The target was an RNA methyltransferase from Myxococcota, possibly a single domain of the full protein.

Target sequence: MAPRLTIALVHQPVLNRLGERIVSTVDHFDVMDASRLALTYPVWRLYVVNRVPAQRALVERLLRHGSAEAERAAARGTFDNTRWAPDLDAVIAEHEDELGVRPTVVATSAQPSPRDRSFAELRRRLHEGEPMLLLLGKAWGLAPELLDEADLRLAPIDGGTGFNHLSVRSAAAILVDRLLGRPP

The starting design was a 68-residue minibinder: GNEEFEEILKDVRKDVIEIYKEVGFKINEEKVKKYVEELVKERFKLGEDDYDYILFYSVLKVYDKFIQ

Structure prediction before any mutation:
Amino acid sequence: MAPRLTIALVHQPVLNRLGERIVSTVDHFDVMDASRLALTYPVWRLYVVNRVPAQRALVERLLRHGSAEAERAAARGTFDNTRWAPDLDAVIAEHEDELGVRPTVVATSAQPSPRDRSFAELRRRLHEGEPMLLLLGKAWGLAPELLDEADLRLAPIDGGTGFNHLSVRSAAAILVDRLLGRPP
Amino acid sequence: GNEEFEEILKDVRKDVIEIYKEVGFKINEEKVKKYVEELVKERFKLGEDDYDYILFYSVLKVYDKFIQ
């Protein structure tokens, strides 16, 4: 059975450097790079999750202009699997409506936890047909309530050096390749 | 200010106001223009000179200050 992975770039609630709950701004480079990942790997959709109406308007402009402009004609279709949503409930509802099943919600964090599940486990479950929604947090990461409410937590990326401050773009690429990529 | 700063400030001010009119929030344009200048100066001091990033950032900060 083909894997069914959905990705959410989560802009709220996330933490700032001080541990305060914020809505982070959309970064168009994150959207562009993650959109390309969603076309390169068997990802059902990428959701840009941001509740601020003025941010929504800008995201929708990006998704339209990326499809219509001359330079982006060569990258035509880049945003075909990319959507906006105001919150995770809307993502889950759309997943249920269109795919007929609630996805397993998988939270990510740069901080390890005894609750972490391995990449190998989640990769196996995906290839066996379990649908998953992978949450990537902007800023200093997903707020604790999202980590607590998720069905599973995925182990952090660990390169063996102790450094764990990857950009969300880099983290997304590594996570998607480990979960869906062909074996090296 | 250099030519890049002035060009980005002009465009971001215009686009922030247009976005807030599009989404239907009433704003004080003069206060918003002043605040946007502060935001763009801040971003340039941090080495951020990308128009699209500054626009997204400014729209969010204006929301936080004048709407929320």

The site combined a stretch of target loop, V23 to D27, with helical residues H28, F29 and much of P53 to R61, plus nearby loop residues such as V52 and S67. The binder met it mainly through helix 3, with helix 1 lying against the target's A54, L58 and R61. All structures and binding effects here were computed, not measured, and may be mistaken. Each step edited the reference, meaning the best binder so far.

For the F56W, L60N variant, predicted binding to the target was far worse than for the reference. Binder F56 had packed against the target's V26, L58 and V59, with backbone hydrogen bonds to T25 and Q55, while binder L60 covered the target's V23 to T25 and Q55. No reliable pose emerged. A bulkier ring and a polar amide may both have fitted this largely nonpolar patch poorly.

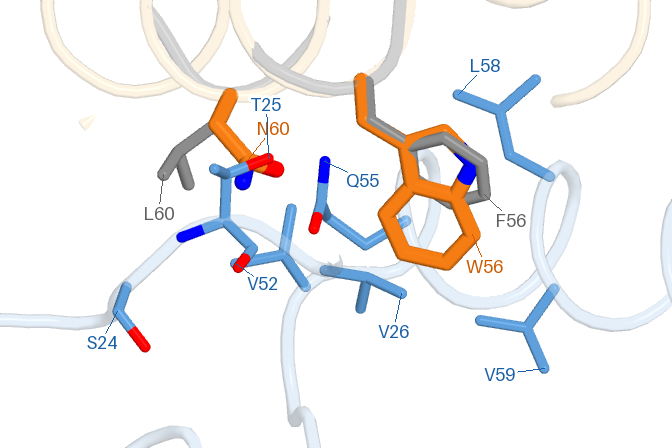
F56W and L60N laid onto the reference pose near target T25, V26 and L58, with old side chains gray, new ones orange and target residues blue. Dashes in these pictures mark polar contacts in a single prediction; the description keeps to bonds found in a majority of the models.

Step two evaluated F56Y with L60F. This binder was predicted to bind far more weakly than the reference. It sat in a different pose, with Y56 against the target's H28 and L62, and F60 against the target's V59 and L62. Neither reached the target loop any longer, suggesting that the enlarged pair did not fit the original arrangement.

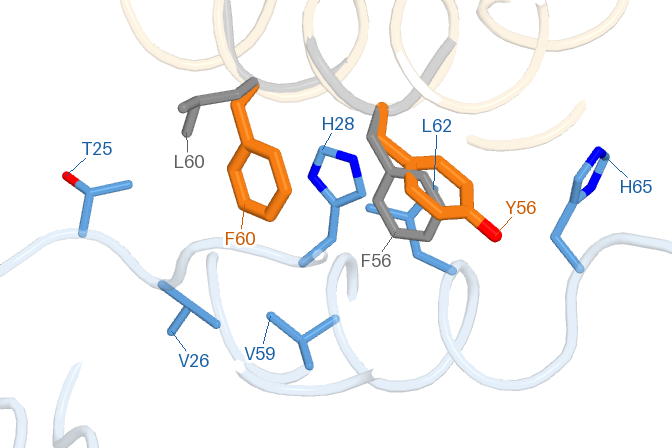
F56Y and L60F near target H28, V59 and L62, with the old binder laid onto the new pose.

With Y53E and F56Y, predicted binding went down. Binder Y53 had rested on the target's T25 and D27, whereas E53 found no lasting partner, perhaps repelled by the acidic D27. Binder Y56 hydrogen-bonded to target H28 but gave up V26, V59 and the backbone bond to T25. Binder D15 and E18 replaced E22 in salt bridges to target R61, without making up the difference.

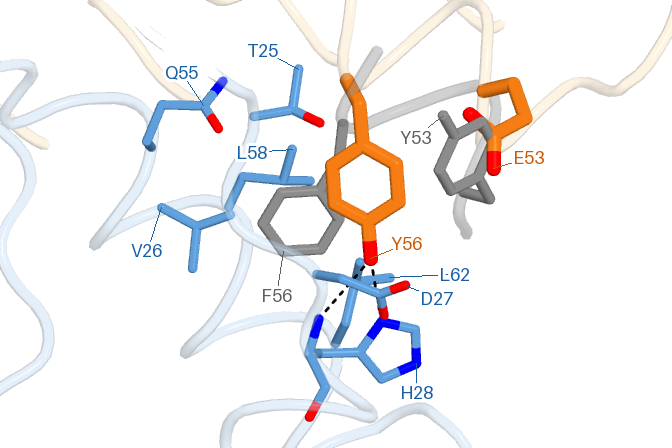
F56Y and Y53E beside target T25, D27, H28 and L58.

For the Y57F, V59T variant, the interface was predicted to bind better. Binder position 57 kept its backbone hydrogen bond to target T25, which needed no ring hydroxyl. Binder V59 had packed on the target's A54 and L58; threonine, similar in shape but polar, kept L58 and hydrogen-bonded to Q55. Binder D52 also reached target S67. The new bond may have helped, though neither edit was tested alone. Both were carried into the new reference.

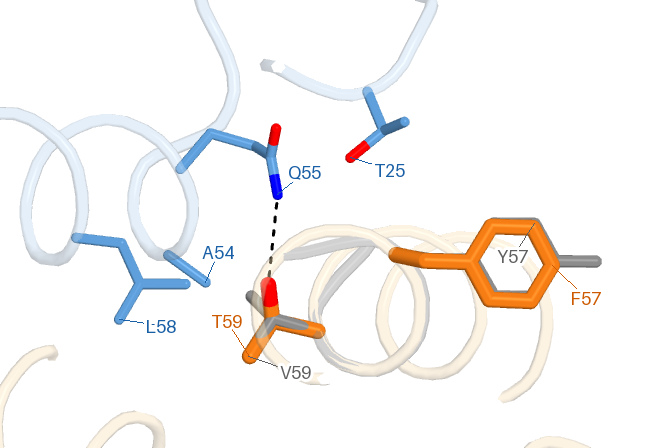
V59T and Y57F with target T25, A54, Q55 and L58.

Next came I19W with F56Y. This binder was expected to bind far more weakly than the reference, and could not be placed with confidence. Binder I19 had nestled against the target's A54, A57, L58 and R61, where tryptophan may have been too large. The hydroxyl added at binder position 56 could also have disturbed that ring's nonpolar seat.

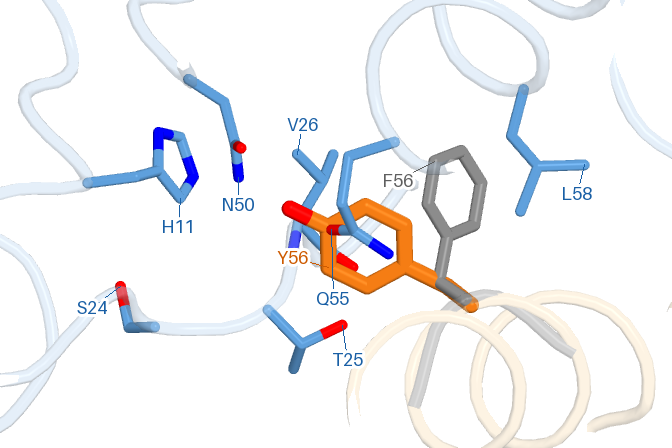
F56Y laid onto the reference pose near target T25, V26, Q55 and L58.

On making L55E and F56L, predicted binding fell steeply. Binder L55 and F56 had both leaned on target L58, and the variant had no dependable pose. Placing a charge against that leucine while shrinking the neighbouring side chain plausibly broke up the hydrophobic contact.

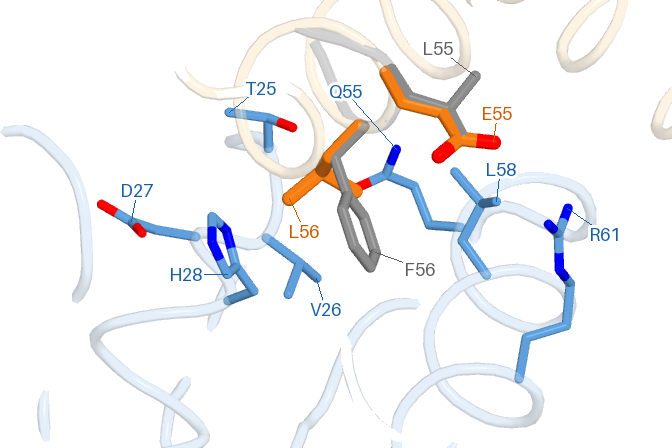
F56L and L55E laid onto the reference pose near target V26, L58 and R61.

For the F56M, L60R variant, the modelled interface bound far worse, and its geometry was uncertain. Methionine is hydrophobic but lacks the flat ring that had met target V26, L58 and V59. Arginine brought a charge where binder L60 had touched the target's V23, S24, T25, V52 and Q55, none of which could neutralize it.

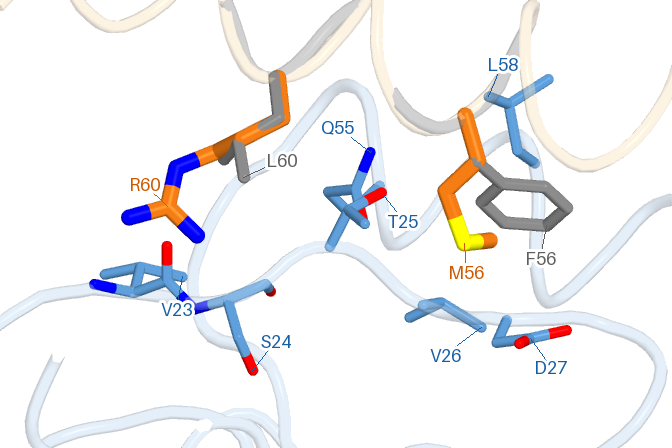
F56M and L60R laid onto the reference pose near target V23, T25 and L58.

Step eight evaluated Y53F with F56L. The computed binding was far weaker than the reference's, with no trustworthy pose. The binder lost a hydroxyl beside the target's T25 and D27, and a ring beside V26 and L58. Both new side chains were hydrophobic, so hydrophobicity alone was apparently not enough.

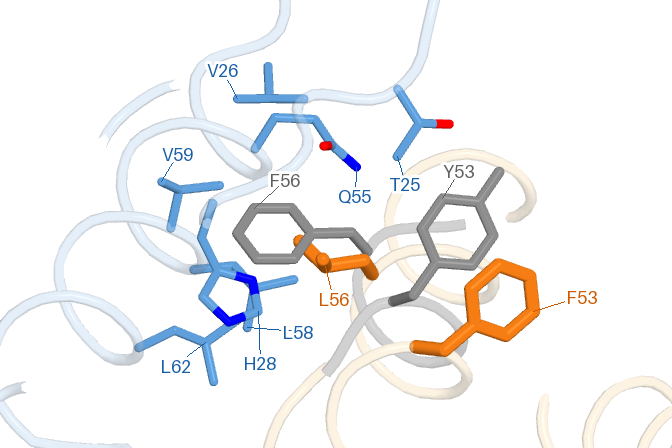
F56L and Y53F with target T25, V26, H28 and L58.

With I19V and V23F, predicted binding dropped sharply. The shorter binder V19 kept the target's A54 and L58 but no longer reached A57 or R61. Binder position 23, already touching target P53, now extended to A57, and binder D52 gained a hydrogen bond to target S67. These modest changes did not explain so large a drop.

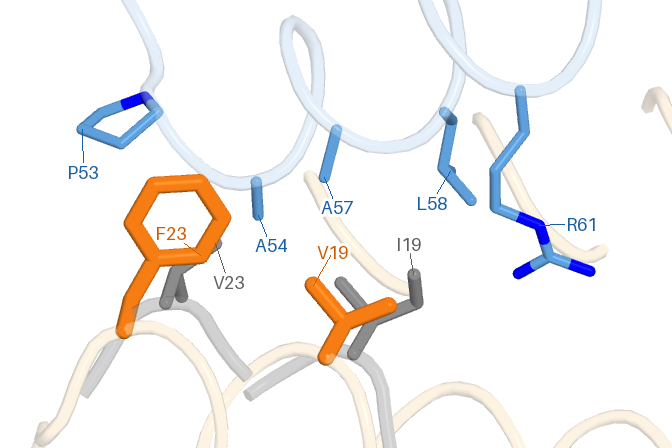
I19V and V23F against target P53, A54, A57, L58 and R61.

For the D50G, F56L variant, binding was predicted to be far worse. Binder D50, in a loop, had hydrogen-bonded to target H28 and packed on F29, though it lay near the like-charged E69. Glycine removed the possible repulsion but also those contacts. Binder L56 kept the target's Q55 and L58 and touched L62, but lost T25, V26 and V59. Binder I19 also left target A54 and R61, so the loosening seemed widespread.

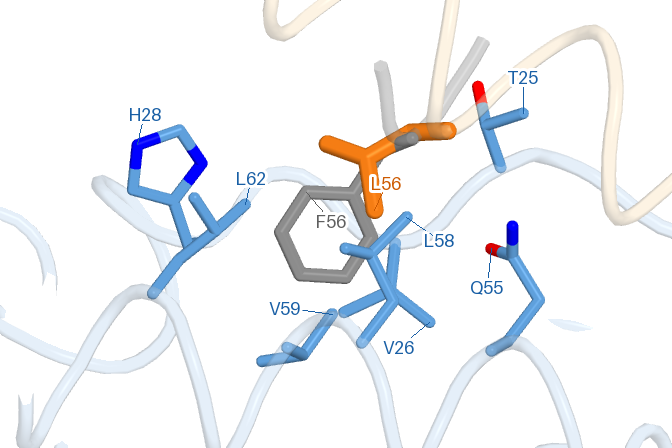
F56L near target V26, Q55, L58 and L62.

The following step evaluated L55Y with F56V. This binder was predicted to bind far more weakly than the reference, and no convincing pose was found. Valine was probably too short to span the target's V26, L58 and V59 as phenylalanine had. A tyrosine replacing the binder leucine next door, which had touched target L58, did not rescue it.

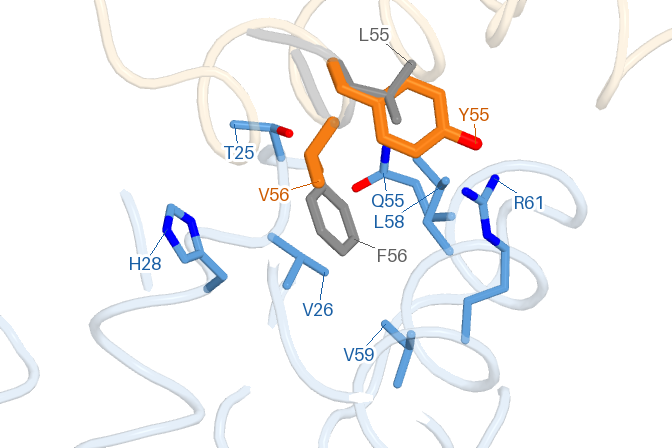
F56V and L55Y laid onto the reference pose near target V26, L58 and V59.

After Y20R and Y63W, expected binding went far down. Binder Y20 had covered target A54 and binder Y63 had covered target V52, each a ring on a small nonpolar side chain. The variant's placement was unreliable, so blame on the new charge or the larger ring remained conjecture.

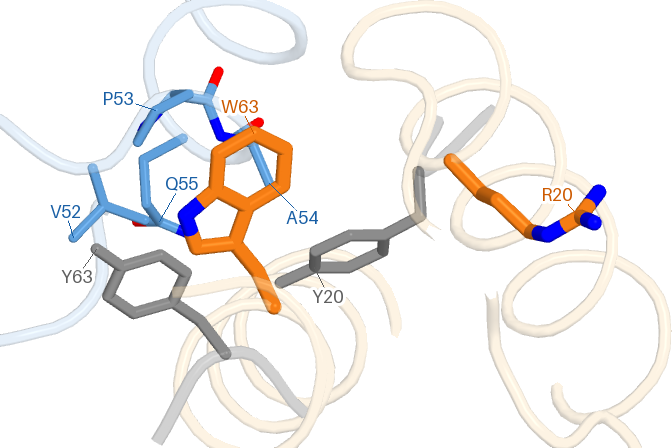
Y63W and Y20R laid onto the reference pose near target V52, P53 and A54.

For the E22R, F25E variant, the computed interface bound far worse. Binder E22 had only grazed target A57, and R22 grazed both A57 and the like-charged R61. Binder F25 had packed on target P53, which glutamate hardly reached. The pose shifted, separating binder I19 from target A54 and binder D52 from target H28. Aromatic rings pack well on proline, so losing this one may have mattered.

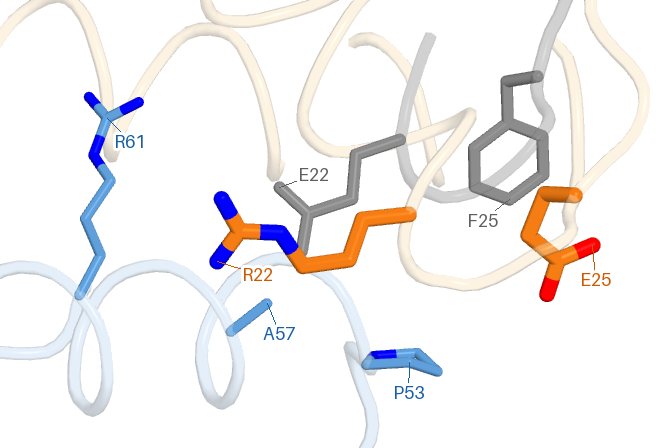
E22R and F25E beside target P53, A57 and R61.

Step fourteen evaluated I19Q with D52Y. Predicted binding was far weaker than the reference's, and the pose was unresolved. Glutamine put a polar group where isoleucine had met the target's A54, A57, L58 and R61. Binder D52 had fitted against target H28 and S67 and hydrogen-bonded to the backbone of A68, an arrangement a long aromatic side chain was unlikely to reproduce.

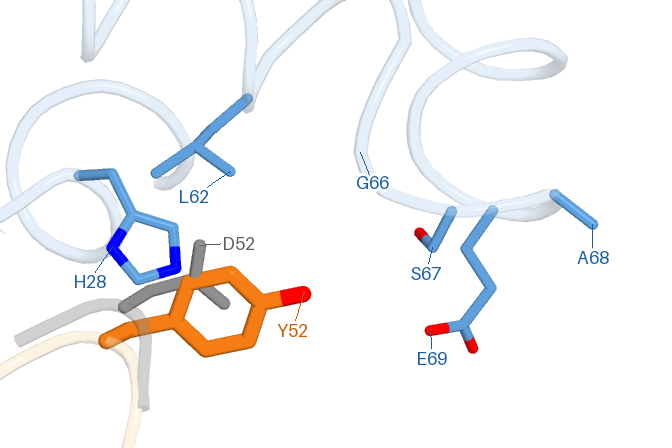
D52Y near target H28, S67, A68 and E69.

With F56L and L60I, predicted binding declined. Binder L56 touched the target's T25 and L58 and kept the backbone bond to Q55, but lost V26, V59 and the bond to T25. Binder I60 retained all of leucine's partners except target S24. Binder D64 gained a salt bridge to target R51, while binder I19 left R61. The incomplete packing at position 56 again offered a plausible cause.

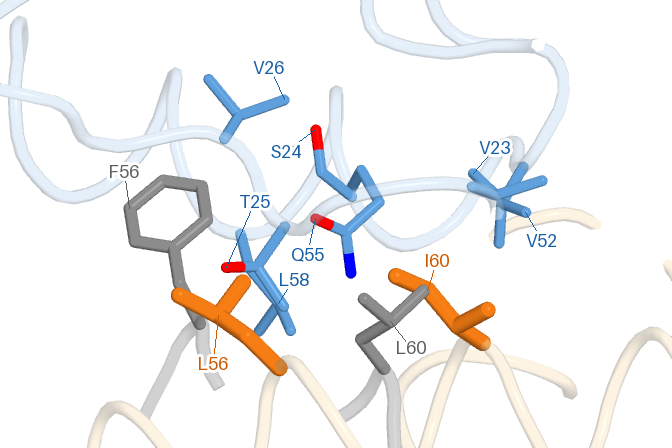
F56L and L60I against target V23, T25, V26, V52 and L58.

For the Y53N, F57Y variant, the interface was predicted to bind better. Binder Y53 had simply lain on the target's T25 and D27. Asparagine hydrogen-bonded to target D27 and the backbone of H28 and packed on both residues, while binder D50 gained packing on H28. A short, neutral amide that both donates and accepts hydrogen bonds seemed to suit this polar spot. Position 57, tyrosine once more, kept its backbone bond to target T25. The contacts pointed to N53, without isolating it, and both edits entered the reference.

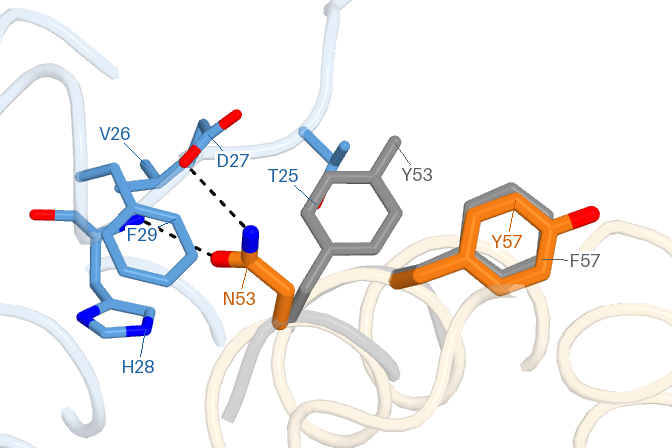
Y53N and F57Y beside target T25, D27, H28 and F29.

Then came F56N with Y63Q. This binder was expected to bind far more weakly than the reference, and had no credible pose. Amides replaced the rings that had covered target V26, L58 and V59 and, separately, V52. Unlike the amide at binder position 53, they would have faced side chains unable to form hydrogen bonds.

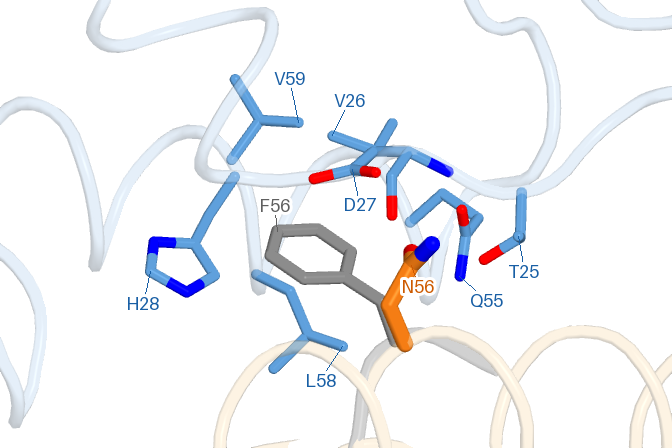
F56N laid onto the reference pose near target V26, Q55, L58 and V59.

With N53F and T59I, predicted binding fell heavily. Binder F53 held no stable contact, so the hydrogen bonds to target D27 and H28 vanished, and binder D50 also lost target H28 and F29. Binder T59, which in this reference packed on target A54 and L58 without its earlier hydrogen bond, became an isoleucine that also touched Q55. The lost polar network looked the likelier cause.

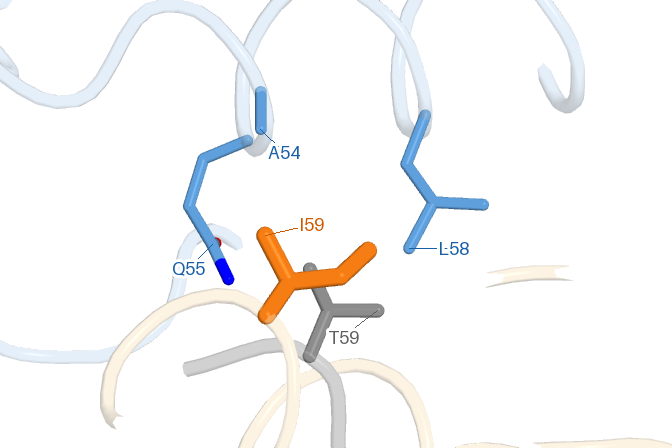
T59I against target A54, Q55 and L58.

The best design overall came from step sixteen and differed from the start only by Y53N and V59T. It was predicted to bind far better than the starting design, with a confidently modelled interface.

Final sequence: GNEEFEEILKDVRKDVIEIYKEVGFKINEEKVKKYVEELVKERFKLGEDDYDNILFYSTLKVYDKFIQ

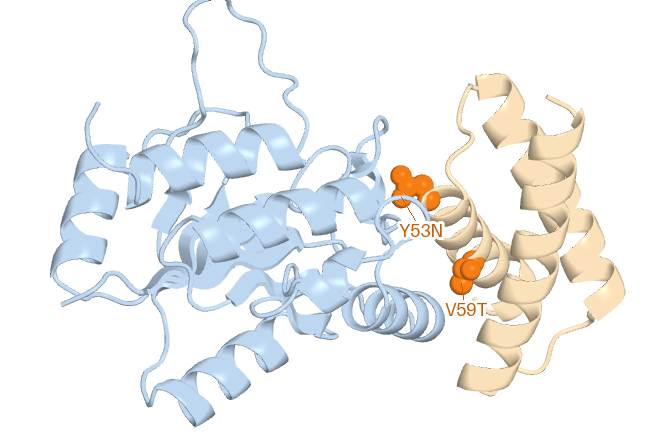
The whole final complex, with the target pale blue, the binder pale orange and side chains that differ from the start as orange spheres.

Taken together, the predictions favored a hydrophobic center with well-matched polar edges, although paired edits left individual contributions uncertain. At the center, they favored binder F56 against target V26, L58 and V59, since every variant replacing it fared worse, whether the substitute was larger, smaller or polar. Around it, they favored medium aliphatic side chains: binder L60 on the target's V23 to T25 loop, and binder L55 and I19 on target L58. The best design also kept rings at binder positions 20, 25 and 63, over target A54, P53 and V52 respectively.

At the polar edge, the predictions favored short hydrogen-bonding side chains: binder N53 for target D27 and H28, D50 for H28, and D52 for the A68 backbone. Threonine suited binder position 59, and position 57, bonding through its backbone, appeared to accept tyrosine or phenylalanine. The predictions argued against charges or amides on the nonpolar patch, extra bulk at positions 19, 56 and 60, glutamate or phenylalanine at 53, and trading the central packing for peripheral salt bridges.